# Interface mutations in a minibinder against a bacterial Aha1-like protein

The target was a bacterial protein containing an Activator of Hsp90 ATPase homologue 1/2-like C-terminal domain, and the sequence used may represent a single domain. The site lay mainly on its β-strands, where hydrophobic and charged side chains sat close together.

Target sequence: MESVINKDTKTLVITAEFDAGRDMVWRALTERDLMRQWYFDLAEFRAEVGFKFEFWAGDDHGKRWKHLCEVTDVEPETKIGYTWKYDGYSGISHVLFELFDAKGGTLLKLTHSGIDTFPADVPELALHNFETGWNHIIDNSLKNFLEKK

Starting minibinder, 63 residues: QPLTPFDRLRALWRALIRDVGPDAERYLEEFGRIFVENRDEFDPRERDFAQWLYETMVAAIRQ

A model of the two together, with the target as the first chain:
């Protein structure tokens, strides 16, 4: 697993490889009953452009954050992307998951752009905190979920 | 199973990005050679990703 921050574009990119096929990784990213096992506990999810969803998630300091999202990109077994913002805060970011074939399994590329639109005086919304959070979600939670299959 | 050209590009990128050292320029040159020699084996999404990999390698060397 690799993570890269482009300082000029303020974009976080994470890459990870899994033995699971693209169909299984796609289901893990888009099926609510699977997402709740490794990602976040969403009330509903549909991989349809324009589908809006919300969820609460805590940070490392016990504060809970209401995420507001809208699906913008759908290509089955290939990509799923959505806007990503916080209720009560300015700014809007975008999260894109892309899947590629790689060495008998799947390469996942996660791109989180627009993090620099969040208020600069809210340290929990800094690029480094997103990098730490995504590294754990992808390289621990998703990896462990897919390996149990 | 053999590494695809795309797998080889990612391996060079990973080697450079993890530790920018004296071989960094060599990794970038080899990356370019593999991409050019195998250009017809990349689909458009892989080409876009390879371009991104190349740009991050260049940026890392210039830091």
């Amino acid at each position: 697993m690799e993570s890269v921050i482009n300082k000029d574009t303020k974009t976080l990119v994470i890459t990870a490889e899994f033995d699971a096929g693209r169909d299984m990784v796609w289901r893990a990213l888009t099926e609510r009953d699977l997402m709740r096992q490794w990602y976040f506990d969403l009330a509903e999810f549909r991989a349809e452009v324009g589908f809006k969803f919300e969820f609460w998630a805590g940070d490392d300091h016990g504060k809970r954050w209401k995420h507001l999202c809208e699906v913008t990109d759908v290509e089955p077994e290939t990509k799923i992307g959505y806007t990503w913002k916080y209720d009560g805060y300015s700014g809007i970011s975008h999260v894109l998951f892309e899947l590629f074939d790689a060495k008998g399994g799947t390469l996942l590329k996660l791109t989180h752009s627009g993090i620099d639109t969040f208020p600069a005086d809210v340290p929990e919304l800094a690029l480094h905190n997103f990098e730490t959070g995504w590294n754990h979600i992808i390289d621990n939670s998703l990896k462990n979920f897919l390996e149990k299959k | 199973q053999p590494l695809t050209p795309f797998d080889r590009l990612r391996a060079l990128w990973r080697a450079l990005i993890r530790d920018v050292g004296p071989d960094a320029e060599r990794y970038l040159e080899e990356f370019g050679r593999i991409f050019v020699e195998n250009r017809d084996e990349f689909d458009p999404r892989e080409r876009d990703f390879a371009q991104w990999l190349y740009e991050t390698m260049v940026a890392a060397i210039r830091q």

Target residues V4, V13, F100 and L107 offered nonpolar surface, alongside the acidic E2 and E17 and the basic R22, K103 and K109. The binder faced them chiefly with helices 1 and 3. All structures and outcomes described here were computed, and none was measured experimentally. Each variant was built on and compared with the current lead, initially the starting design.

## Q1A+R18I

In models of the complex, Q1A+R18I bound far less favorably than the starting design and was discarded. Binder Q1 had only grazed target K103 and G104, whereas R18, in helix 1, had formed a salt bridge with target E2. The variant could not be placed reliably. Losing that bridge was a plausible cause, although neither mutation was tested alone.

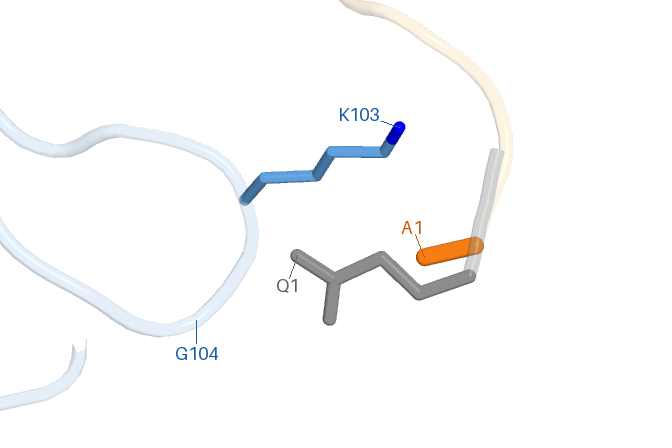
Q1A, with the old side chain in gray, the new one in orange, and target K103 and G104 in blue. These views use one predicted model apiece and draw its polar contacts as dashes; some don't hold up in repeat predictions, and the text doesn't count them.

## R10K+F49A

Grafting R10K+F49A onto the starting design greatly loosened its predicted grip, leaving no dependable binding mode. Binder R10, in helix 1, had paired with target E17, and F49, in helix 3, had rested against target T15, F100, L107 and K109. Lysine preserved the charge while alanine removed an entire ring, making F49A the likelier cause.

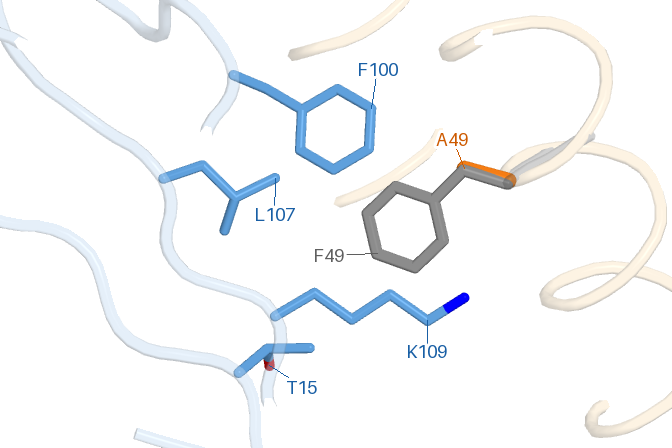
F49A laid onto the earlier design's pose, with target T15, F100, L107 and K109.

## R39L+E41R

For R39L+E41R, the prediction was poorer binding, so the starting design remained the current lead. Neither helix 2 position touched the target consistently before or after mutation, and the contacts did not explain the result.

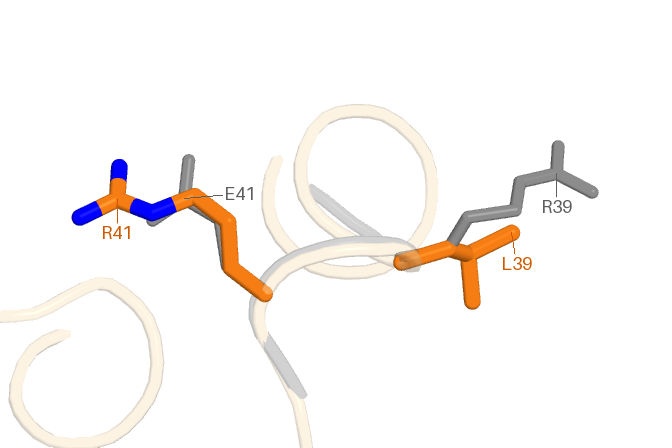
R39L+E41R, with no target residue close enough to be drawn.

## R10N+W13Y+E25R

R10N+W13Y+E25R appeared to improve modelled binding greatly and became the current lead. In helix 1, N10 gave up the salt bridge to target E17 but still met target L107. Y13 only brushed target E2 and V4, against which tryptophan had packed, and binder I17 now settled onto both. Binder F6 lost its contact with target L107, and position 25, in helix 2, stayed outside the interface. Smaller side chains may have let helix 1 seat better, but no single mutation could be credited.

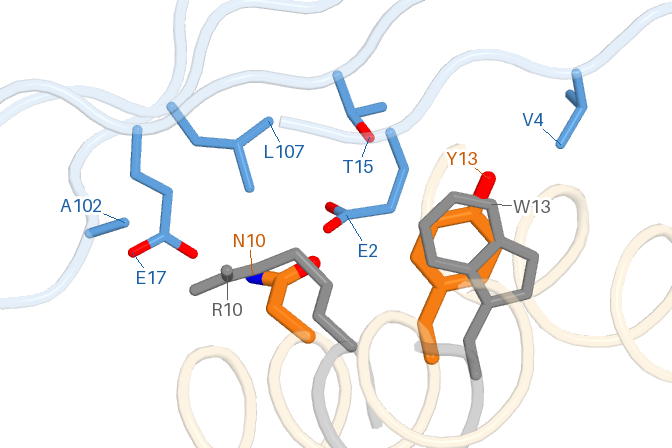
R10N+W13Y with target E2, V4, T15, E17, A102 and L107.

## F49M

In the computed complex, the F49M variant bound more favorably than the current lead and replaced it. Methionine retained the contacts with target F100 and K109 but not those with T15 and L107. Binder F6 regained target L107 as N10 drew away from it. A flexible hydrophobic chain may have fitted this surface more easily than a rigid ring.

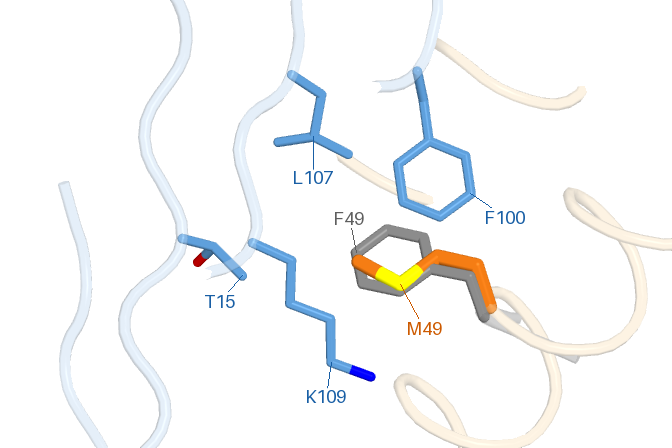
F49M with target T15, F100, L107 and K109.

## I17Y+R18H

Adding I17Y+R18H to the current lead sharply weakened its predicted hold, and the pair was dropped. Y17 kept contact with target E2 and hydrogen-bonded to the backbone of target S3, but lost isoleucine's packing against V4. H18, shorter than arginine and usually neutral, lost the salt bridge to target E2. New hydrogen bonds, including one from binder N10 to target E17, apparently did not compensate.

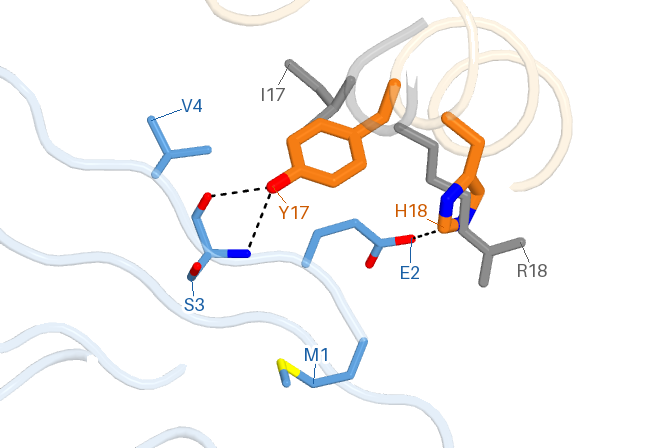
I17Y+R18H with target M1, E2, S3 and V4.

## M49V

The computed verdict on M49V was much poorer binding, with no reliable placement on the target. Methionine had reached target F100 and K109, and the short, β-branched valine probably could not span that distance. M49 was retained.

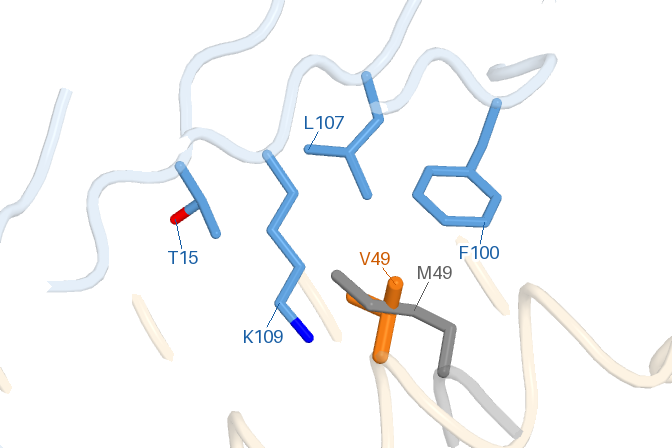
M49V with target T15, F100, L107 and K109.

## L3Q+F6M

L3Q+F6M appeared to have little effect on predicted binding and was not adopted. Q3, in the N-terminal loop, kept only a faint contact with target K103, while M6, in helix 1, lost target F100 and merely skimmed L107. New hydrogen bonds, from the binder's Q1 backbone to target K103 and from binder N10 to target E17, may have offset the lost packing.

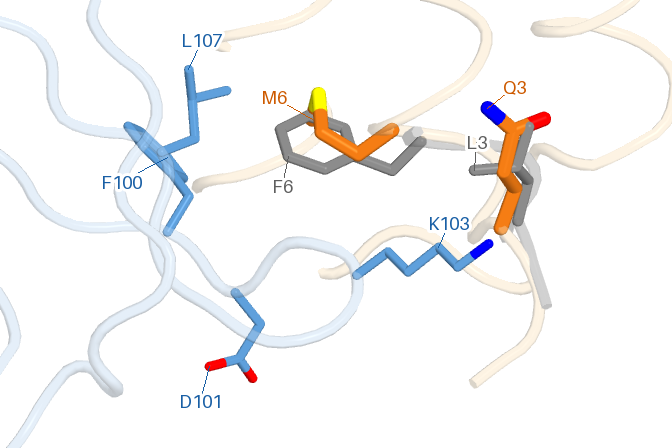
L3Q+F6M with target F100, D101, K103 and L107.

## L3V+F6I+R18H

When modelled with the target, L3V+F6I+R18H bound less favorably than the current lead. The smaller V3 and I6 made only glancing contacts where leucine had met target K103 and phenylalanine had covered target F100 and L107. H18 again lacked the bridge to target E2. Because similar packing losses had been tolerated in L3Q+F6M, suspicion fell on R18H, though it was not isolated.

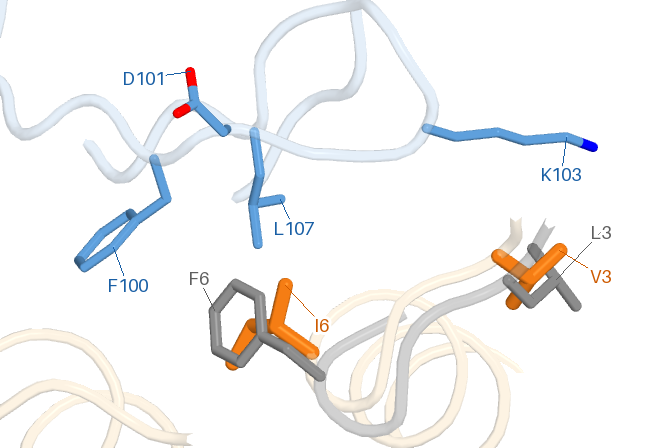
L3V+F6I with target F100, D101, K103 and L107.

## Q1R+R14H

Introducing Q1R+R14H loosened the predicted grip of the current lead. R1 lay against target G104, and H14, in helix 1, hydrogen-bonded to target E2 but lost arginine's salt bridge to target E17. Binder R18 also lost its bridge to target E2. Breaking these charge pairs probably outweighed any relief from removing a positive charge near target K103.

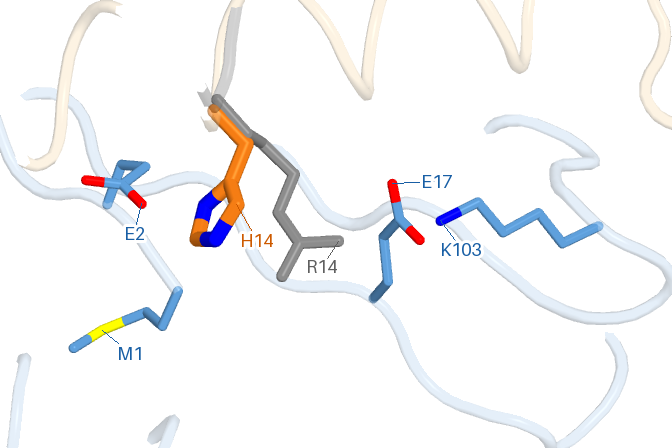
R14H with target M1, E2, E17 and K103.

## N10Q+R14E+M49L

For N10Q+R14E+M49L, the predicted result was far poorer binding, and no trustworthy complex emerged. Binder N10 had made only marginal contacts. R14E put a negative charge where arginine had engaged the acidic target E2 and E17, and M49L put a branched chain where methionine had met target F100 and K109. Repulsion and poor fit were both plausible but could not be separated.

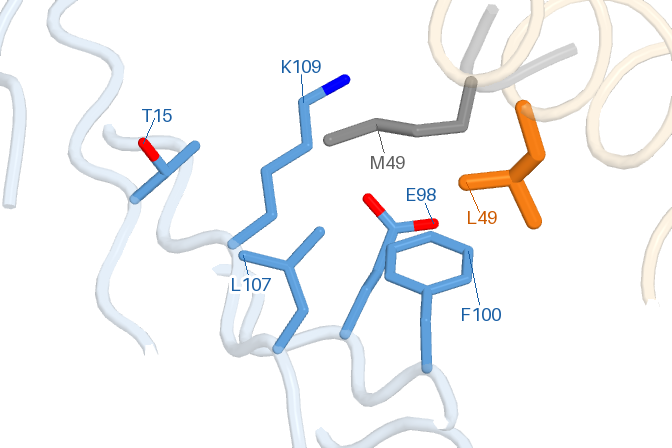
M49L with target T15, E98, F100, L107 and K109.

## Q1G+L3I

Q1G+L3I appeared to impair modelled binding severely and was rejected. Local changes were small: G1 lost a faint contact with target K103 and G104, and I3 still leaned on K103. Farther away, binder I17 and W52 both lost their packing against target V4. This suggested a shift of the whole binder, but the contacts did not reveal why.

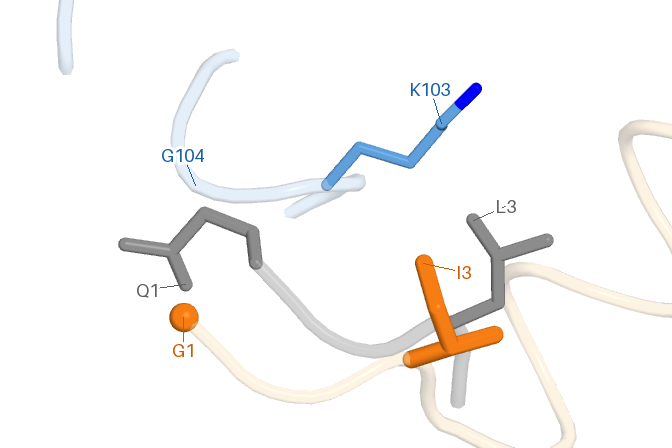
Q1G+L3I with target K103 and G104.

## N10F+D19N

In the predicted complex, N10F+D19N bound more favorably than the current lead and took its place. Where asparagine had scarcely reached target E17 and L107, F10 packed against both and against target T15. Binder R18 lost some packing on target E2 but kept the salt bridge. Loop position 19 made no lasting contact in either form, so the aromatic ring was the likelier source of the gain, although a contribution from D19N was not excluded.

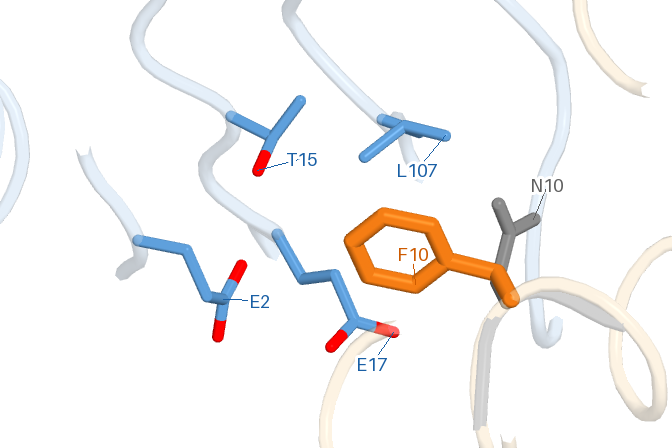
N10F with target E2, T15, E17 and L107.

## M49A

Placing M49A in the current lead greatly weakened its predicted hold and left its position on the target uncertain. A methyl group presumably could not replace methionine's contacts with target F100 and K109. As with valine, a short side chain seemed insufficient here.

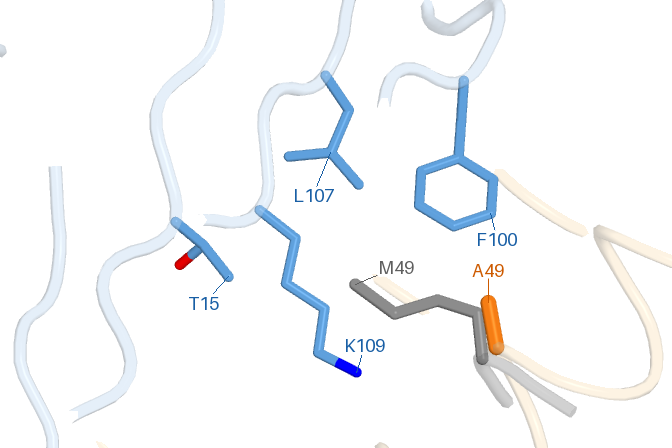
M49A with target T15, F100, L107 and K109.

## L3A+I17L+R45L

The calculation for L3A+I17L+R45L indicated much poorer binding. A3 lost target K103, and L17 only grazed target E2 and V4. In helix 3, L45 kept target F100 but lost arginine's contact with target T78 and its hydrogen bond to the L99 backbone. These scattered losses apparently outweighed removal of a like charge near target R22, though their individual shares were unknown.

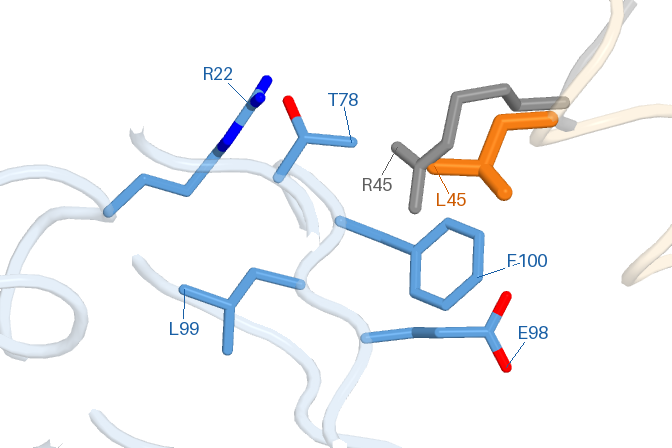
R45L with target R22, T78, E98, L99 and F100.

## Y13F+R39L+Y54F

Y13F+R39L+Y54F appeared to leave predicted binding about the same and was not carried forward. F13 rested on target E2, whereas tyrosine had lightly touched target V4 and T15, and binder W52 gained a contact with T15. Positions 39 and 54, in helices 2 and 3, remained outside the interface, consistent with the neutral outcome.

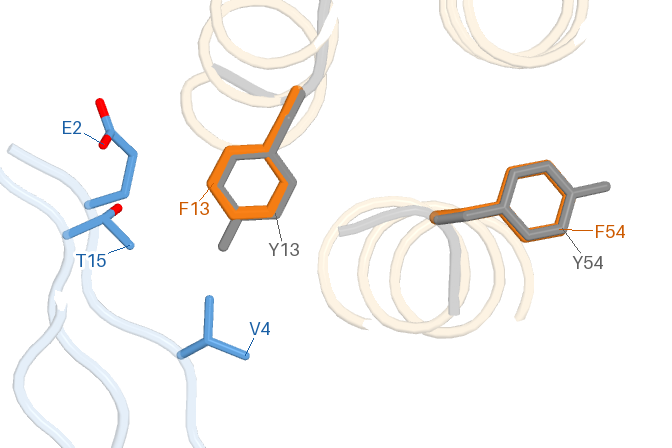
Y13F+Y54F with target E2, V4 and T15.

## The final design and the preferences of the site

The best design was the N10F+D19N variant, which carried R10F+W13Y+D19N+E25R+F49M relative to the start. It was predicted to bind far better than the starting design, with a confidently modelled interface.

Final sequence: QPLTPFDRLFALYRALIRNVGPDARRYLEEFGRIFVENRDEFDPRERDMAQWLYETMVAAIRQ

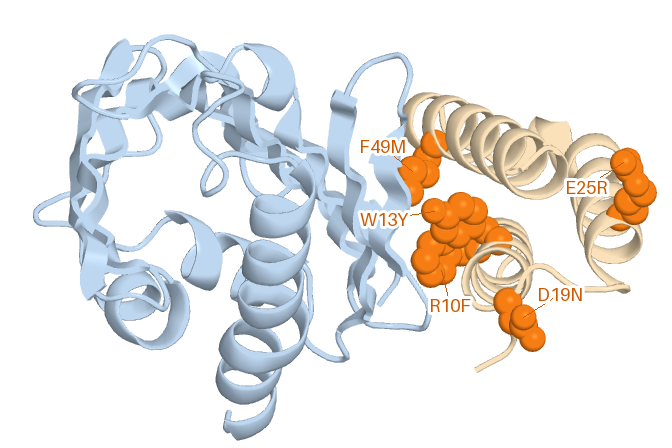
The whole final complex, with the target in pale blue, the binder in pale orange, and side chains that differ from the start as orange spheres.

The predictions favored hydrophobic cover for the target's strands. In helix 1, binder F6 lay on target F100 and L107, F10 on target T15, E17 and L107, and I17 on target E2 and V4. In helix 3, binder M49 reached target F100 and K109, while W52, which was never mutated, covered target V4, V13 and K109. The clearest evidence concerned position 49, where long, flexible methionine was preferred to phenylalanine, and strongly preferred to valine or alanine.

Around this core, the predictions favored arginines: binder R14 paired with target E17, R18 paired with target E2, and R45 hydrogen-bonded to the target's L99 backbone. Every variant that replaced one of them fared worse, although each also carried other mutations. On balance, the models favored keeping these arginines and I17, pairing a phenylalanine at position 10 with tyrosine or phenylalanine at 13, and avoiding short side chains at 49 or negative charge opposite target E2 and E17.